The target is a restriction endonuclease from Enterococcus.

Target sequence: MPKGIKKSDFKRFAKYYDPEVFVEAGRIIRQRAQSYDDLEYTERAEKIAELFGTFKNPDKETVLTPWRVVNLQLSKTIGGLRYFDENFENTTLNGQDSITWVDTEITKEVFKPNTKILEINSKTGLYPLYVASSLFYQKRNKLNDDRAGRFSKIDEDEIIQEVLKENIYVIAKTPMAKTITQRTLAGYKNWTTNILYVEEINQKLKSNLTETIEEIQKVLWY

Starting nanobody, with both chains numbered sequentially: QVQLQESGGGSVQPGGSLTLSCAASGYTLSYFIMGWFRQAPGKENEGVAAISPDGSDTTYADSVKGRFTISRDNAKDTVYLRMNSLKPEDTAIYYCASILEIGSLIILELYWGQGTQVTVSS

Computed backbone of the complex, before any changes:
């Protein structure tokens, strides 16, 4: 333990990131993540996702990054804003020119303004981050078209706050995962989100799919 | 446009059998969880049965276990509910619905059919 750092300080910071991270590394990671708060949301999503890649276990060099898996699974099923090239090898951070909107047979049905999505057993919030960034992209483009390009960062922040409040719901796997998911979706801004830790619902999802879906629908009131 | 259409409802005596069908048009069912729900007059929706995208996992409400069987034919984009040993309590409008699950993500915009009436009376 570095001189002047208490065990209680380490425990408090570690709850936001991987618990194996030293207190000094946790502070640096928090500062870096917080510095992304002012980026345009699609750019922020890629930077936050890259940050998760920096915590790889050194002994697990062949493991796919979580963001690559999310992009592969979601872009090929629901479509939306793909951050990787067609072969899922490169991003805009290492050779890809731009992020790309992908359409599948269900994309228009999934990416409606009032769509509700739920992540269960969330660890990092990267799946809802993909959806939130895709919804933001659509809504910003509509705003841009409606106002002939006259909109501001405040307008962008209002769009993503609406998306996080109205479209995105998360049941986190642990209390730590709840905090991590909050930082993934909203950073260090005090924005309203729908991120819960509810052990009883997670157990219902494992044991009775039909009843669990019915209860989730009742909670959402739509 | 995505549509689900239920069929196979009707009137039967207690102890009788019916098989409900739910056919999809406008999309491929193979990546959806499919479910049957029912609503009796003056009651809330009740989940009846659900089946995983590949058909390998099924679940049932306690009230229908052992009597009802859900199945799917992804080549035909169709889901079935075989109902045996029907009781007056099974009288309801039966709806099919589709729910998209990808990894840990559930898309909660369900597609619902128009429903088919099942009446069990002596």

Every structure here was computed, and every verdict rests on a prediction rather than a measured affinity.

## Step 1: Positions 31, 102, 105 and 111

The first step changed the binder's tyrosine 31 to lysine, isoleucine 102 to asparagine, leucine 105 to tryptophan and tyrosine 111 to arginine. It ranked worse than the start, which remained the reference, meaning the best design so far.

Consider what was given up. In CDR1, Tyr31 had hydrogen-bonded to the target's Glu105. In CDR3, Ile102 had rested on the target's Gln73, Leu74 and Thr77, Leu105 among its Leu74, Ile117, Glu119 and Tyr127, and Tyr111 against its Glu109. The variant could not be placed reliably, and no single mutation could be blamed.

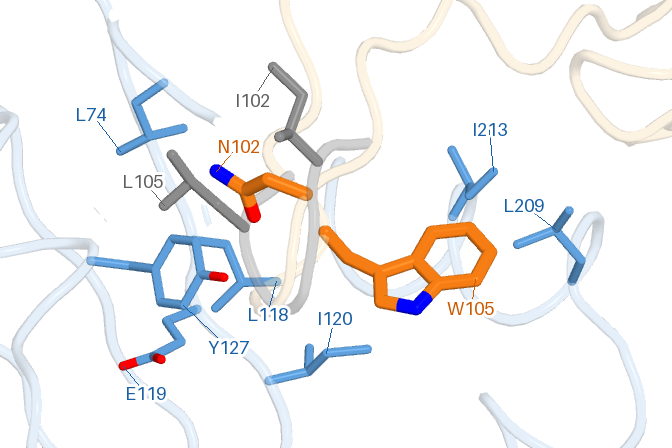
Leucine 105 to tryptophan and isoleucine 102 to asparagine, overlaid on the earlier pose, with old side chains gray, new ones orange and target residues, including Leu74 and Tyr127, blue. The close-ups each come from a single predicted structure, whose polar contacts are dashed; the text counts only contacts that most of the models share.

## Step 2: Positions 103 and 106

Next came glycine 103 to aspartate and isoleucine 106 to leucine, both in CDR3. The pair was predicted to be tolerated, ranking about level with the reference, and was not kept.

Asp103 gained a hydrogen bond to the target's Tyr127, which glycine had only grazed. Leu106, like isoleucine, lay against the target's Leu118 and Ile120 and kept the backbone hydrogen bond to Leu118. Perhaps the new bond only repaid the cost of stripping water from a carboxylate.

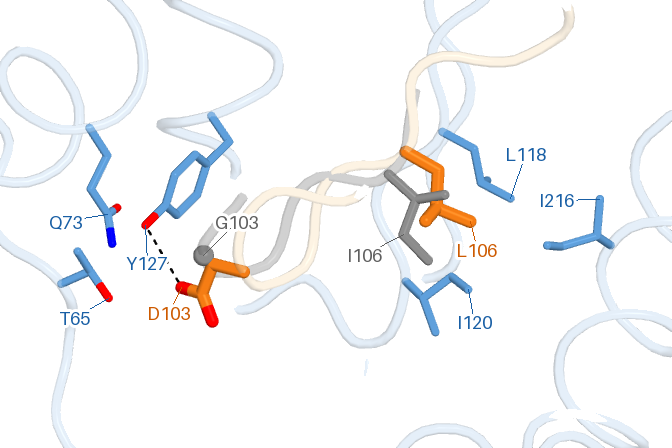
Isoleucine 106 to leucine and glycine 103 to aspartate, with the target's Gln73, Leu118, Ile120 and Tyr127.

## Step 3: Positions 99 and 104

With isoleucine 99 to arginine and serine 104 to glycine, predicted affinity rose, and this became the reference.

Arg99 leaned on the target's Ile213, as isoleucine had. Gly104 gave up serine's hydrogen bond to the target's Glu119 but preserved the backbone pairing with its Ile120. The binder also shifted, bringing Tyr31 onto the target's Thr77 and losing some contacts with its Glu109 and Leu209. Glycine's flexibility may have let the loop settle, but the contacts offered no clear explanation.

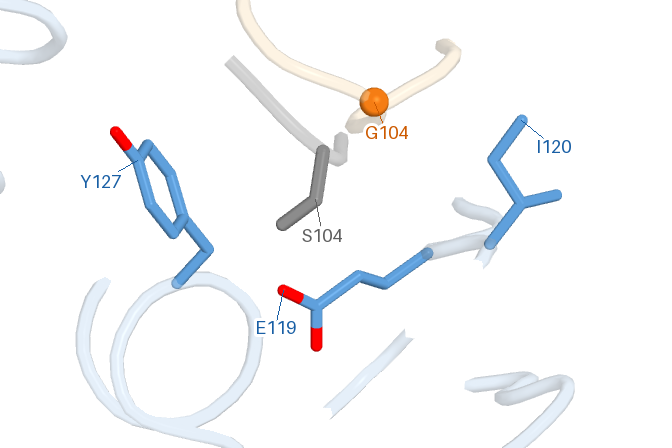
Serine 104 to glycine, beside the target's Glu119, Ile120 and Tyr127.

## Step 4: Positions 105, 107 and 108

Three CDR3 mutations followed: leucine 105 to valine, isoleucine 107 to serine and leucine 108 to isoleucine. Computed binding went down, so the reference stood.

The shorter Val105 still reached the target's Tyr127, but no longer its Leu74 or Ile117. Ser107 lost isoleucine's packing against the target's Val110 and Ile117, while Ile108 retained the backbone pairing with its Lys116. The likeliest cost was leaving that hydrophobic patch poorly covered.

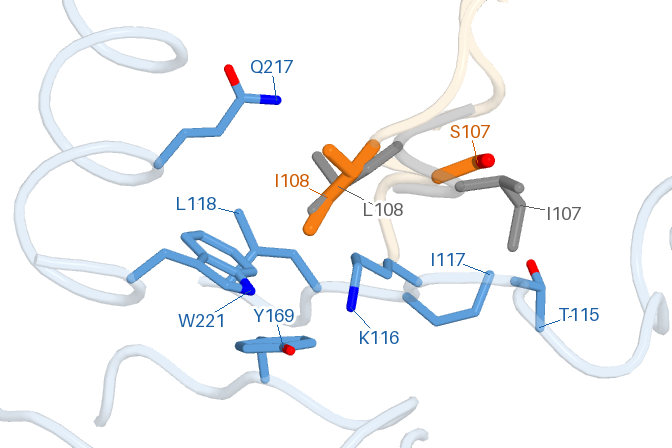
Leucine 108 to isoleucine and isoleucine 107 to serine, with the target's Lys116, Ile117, Leu118 and Gln217.

## Step 5: Position 103

A single mutation, glycine 103 to phenylalanine, was predicted to be advantageous and was carried forward.

Glycine had made no lasting contact in the reference, whereas the new ring lay against the target's Gln73 and Tyr127. An aromatic side chain offers a broad face with no charge to bury, which plausibly suited this unused surface.

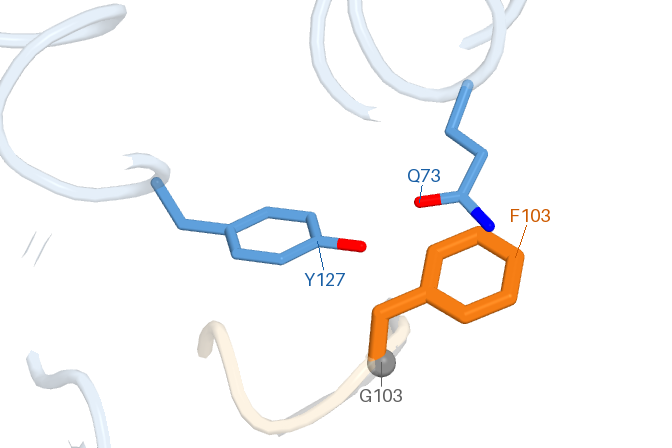
Glycine 103 to phenylalanine, next to the target's Gln73 and Tyr127.

## Step 6: Position 107

Changing isoleucine 107 to valine was expected to help, and the variant became the reference.

Valine touched the same target residues, Val110 and Ile117, while elsewhere the binder's Tyr27 eased off the target's Ile106. Those contacts did not account for the gain. Possibly valine fitted more comfortably while keeping the hydrophobic character that serine had lacked.

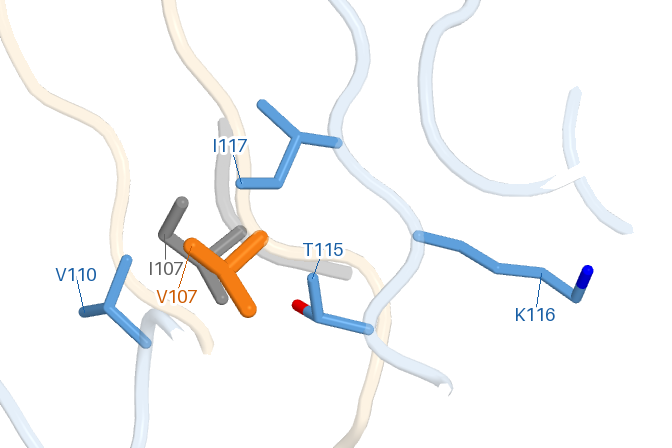
Isoleucine 107 to valine, with the target's Val110, Thr115, Lys116 and Ile117.

## Step 7: Position 103

This step returned phenylalanine 103 to glycine. Predicted affinity fell, and phenylalanine stayed.

The contacts with the target's Gln73 and Tyr127 disappeared. The binder's Leu100, Ile102 and Leu105 picked up the target's Ile78, Leu74 and Ile117, respectively, but apparently could not compensate. The ring had now been favored in both directions.

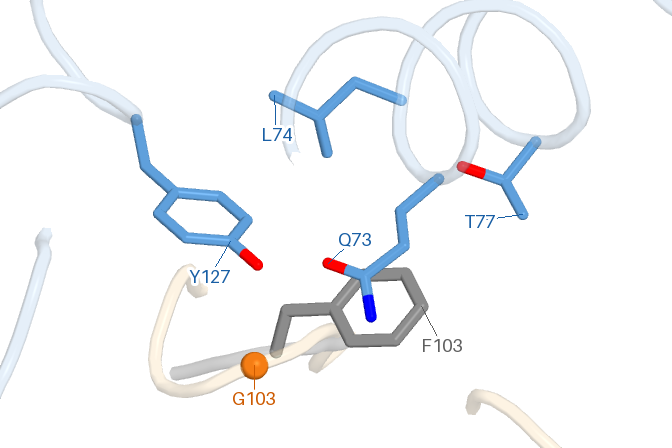
Phenylalanine 103 to glycine, with the target's Gln73, Leu74, Thr77 and Tyr127.

## Step 8: Positions 27, 31, 99 and 103

Here the mutations were tyrosine 27 to arginine, tyrosine 31 to phenylalanine, arginine 99 to tyrosine and phenylalanine 103 to tyrosine. The variant ranked far worse and was dropped.

In CDR1, Arg27 gained a salt bridge to the target's Glu109, and Phe31 had no stable partner. Tyr103 kept the same neighbors as phenylalanine. Tyr99, however, lost arginine's salt bridge to the target's Glu214 and hydrogen bond to its Gln217. That loss was a reasonable suspect, although the other mutations could not be cleared.

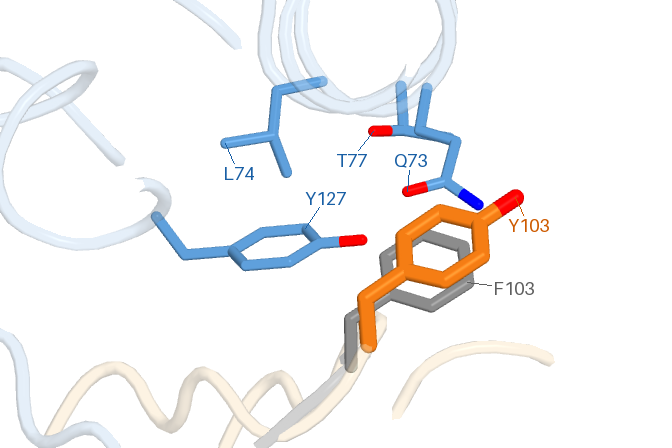
Phenylalanine 103 to tyrosine, with the target's Gln73, Leu74, Thr77 and Tyr127.

## Step 9: Positions 102 and 109

Isoleucine 102 to histidine came with glutamate 109 to threonine. Computed binding dropped sharply, leaving the reference unchanged.

The binder's Glu109 had formed a salt bridge with the target's Lys112, which a short, neutral threonine could not replace. His102 still met the target's Thr77, but with a more polar side chain. Either change, or both, could have been responsible.

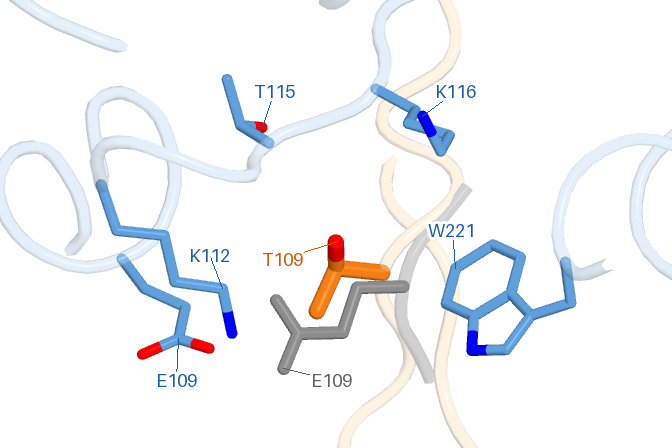
The binder's glutamate 109 to threonine, with the target's Lys112, Thr115, Lys116 and Trp221.

## Step 10: Positions 50 and 105

Alanine 50 to arginine, in CDR2, together with leucine 105 to glutamine was predicted to be very damaging. Neither was kept.

The binder adopted a different pose. Its residue 50 traded the target's Thr210 for Trp221. Gln105 made a backbone hydrogen bond with the target's Ile120, but lost leucine's packing against its Leu74, Glu119 and Tyr127. An amide was probably a poor match for that largely hydrophobic site, though the bulky arginine may also have contributed.

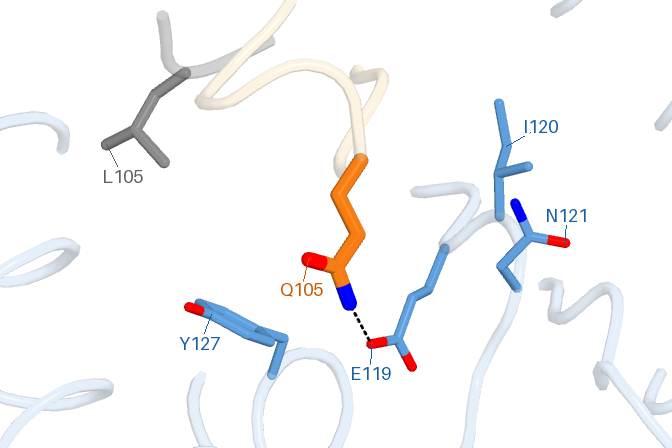
Leucine 105 to glutamine, with the old binder overlaid on the new pose beside the target's Glu119, Ile120, Asn121 and Tyr127.

## Step 11: Positions 102, 103 and 109

This step combined isoleucine 102 to aspartate, phenylalanine 103 to valine and glutamate 109 to tyrosine. Predicted affinity fell steeply, and the reference held.

No trustworthy pose emerged, so only the old contacts offered clues. The mutations put a charge where isoleucine had met the target's Thr77, removed the ring from its Gln73 and Tyr127, and took away the partner of its Lys112. These costs may have added up.

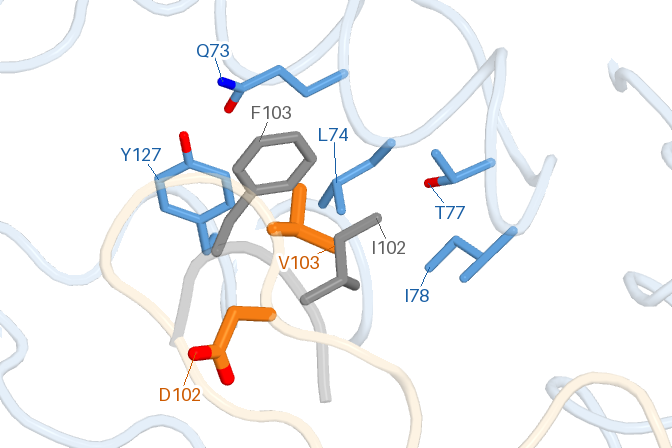
Phenylalanine 103 to valine and isoleucine 102 to aspartate, with the target's Gln73, Thr77, Ile78 and Tyr127.

## Step 12: Positions 33, 100, 102 and 111

Then came isoleucine 33 to methionine, leucine 100 to isoleucine, isoleucine 102 to valine and tyrosine 111 to serine. The design ranked better and took over as the reference.

In a shifted pose, Ile100 reached the target's Val110 as well as its Ile106, and Val102 reached its Ile78 as well as Thr77. Positions 33 and 111 had little or no contact before or after. The binder's Gln1 and Tyr27 gained hydrogen bonds to the target's Glu109. Broader hydrophobic packing may have helped. Notice that Arg99's salt bridge to the target's Glu214 was among the contacts lost, so it was evidently dispensable in this pose.

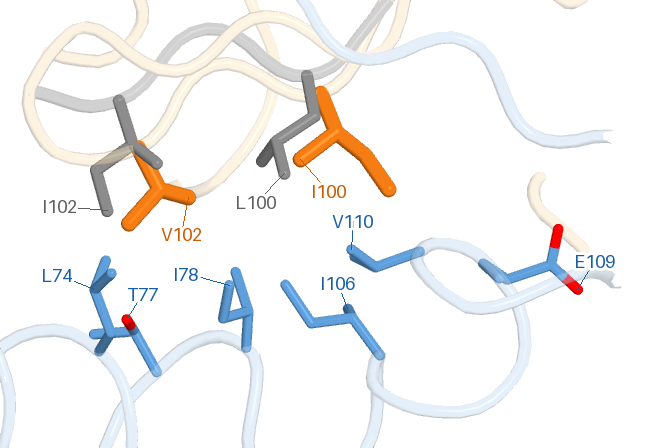
Leucine 100 to isoleucine and isoleucine 102 to valine, with the target's Thr77, Ile78, Ile106 and Val110.

## Step 13: Positions 28, 34 and 50

With threonine 28 to serine, methionine 34 to serine and alanine 50 to phenylalanine, computed binding went up. All three entered the reference.

The CDR1 serines only brushed the target, but Phe50 met the target's Trp221, where alanine had lacked a steady partner. As the pose shifted, the binder's framework residue Phe37 also reached Trp221, and its Thr59 reached the target's Tyr222. This aromatic cluster was a plausible source of the gain, although Phe50 was never tested alone.

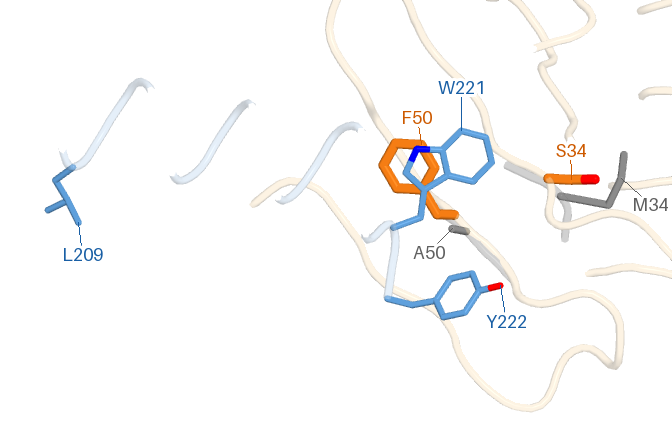
Alanine 50 to phenylalanine and methionine 34 to serine, with the target's Leu209, Trp221 and Tyr222.

## Step 14: Position 31

Tyrosine 31 to tryptophan left predicted affinity about the same, so tyrosine stayed.

Tyrosine had rested on the target's Glu105 and Ile106. Tryptophan kept the Ile106 contact, reached the target's Thr77 and hydrogen-bonded to Glu105, as did the backbone of the binder's Ser28. Extra contacts, then, did not guarantee a better rank.

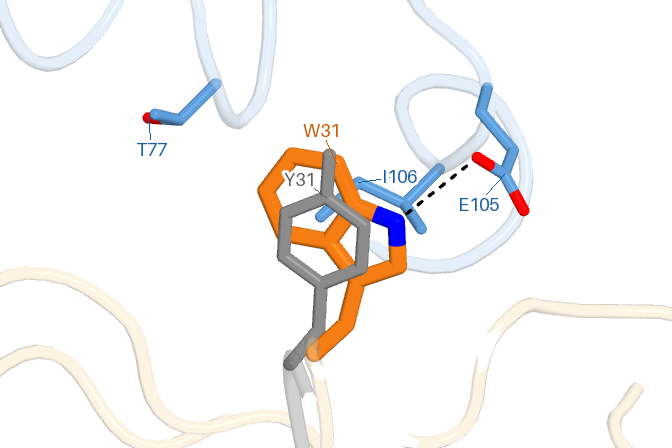
Tyrosine 31 to tryptophan, with the target's Thr77, Glu105 and Ile106.

## Step 15: Positions 34 and 105

Serine 34 to threonine with leucine 105 to glutamate was expected to hurt badly, and the pair was discarded.

The variant had no dependable placement. Ser34 had only skimmed the target's Trp221, whereas Leu105 had nestled among its Leu74, Ile117, Glu119 and Tyr127. A negative charge in those mostly nonpolar surroundings, beside another glutamate, seemed the likelier problem.

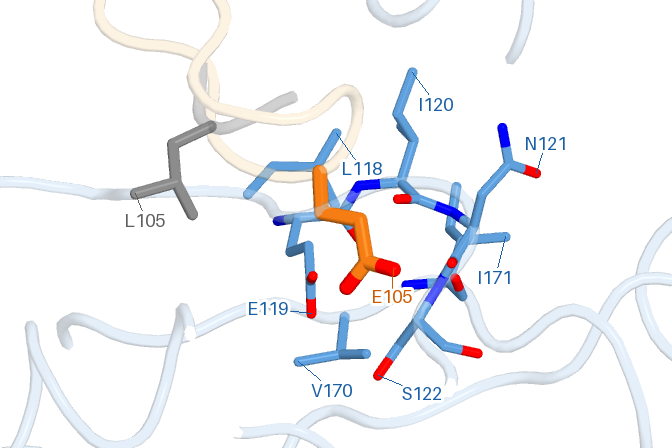
Leucine 105 to glutamate, overlaid on the earlier pose, with the target's Leu118, Glu119 and Ile120.

## The resulting design and its lessons

The best design came from step 13, and it ranked far better than the start.

Final sequence: QVQLQESGGGSVQPGGSLTLSCAASGYSLSYFMSGWFRQAPGKENEGVAFISPDGSDTTYADSVKGRFTISRDNAKDTVYLRMNSLKPEDTAIYYCASRIEVFGLIVLELSWGQGTQVTVSS

Its interface was predicted with confidence, and its new residues were Ser28, Met33, Ser34, Phe50, Arg99, Ile100, Val102, Phe103, Gly104, Val107 and Ser111.

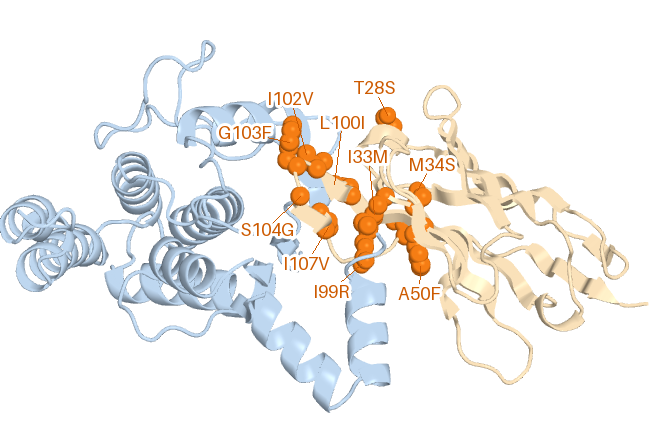
The whole final complex, with the target pale blue, the binder pale orange and side chains that differ from the start as orange spheres.

So what did this target want? The predictions favored a CDR3 running alongside a target strand, with the backbones of binder residues 104, 106 and 108 paired to the target's Ile120, Leu118 and Lys116. Around that spine they favored aliphatic side chains at binder positions 100, 102, 105 and 107, covering the target's Leu74, Ile78, Val110 and Ile117. Phenylalanine at 103 and valine at 107 had the cleanest support, since each was tested alone.

More tentatively, they favored binder aromatics at 37 and 50 against the target's Trp221, a glutamate at 109 facing its Lys112, and an arginine at 99, which ended up hydrogen-bonded to the backbone of its Lys218 and Val219.

The warnings came mostly from combined mutations. The predictions argued against polar or charged side chains at binder positions 102, 105 and 107, and against giving up Arg99, Phe103 or Glu109. Above all, they favored keeping the binder's Leu105: every variant that made it larger, smaller, polar or charged ranked worse.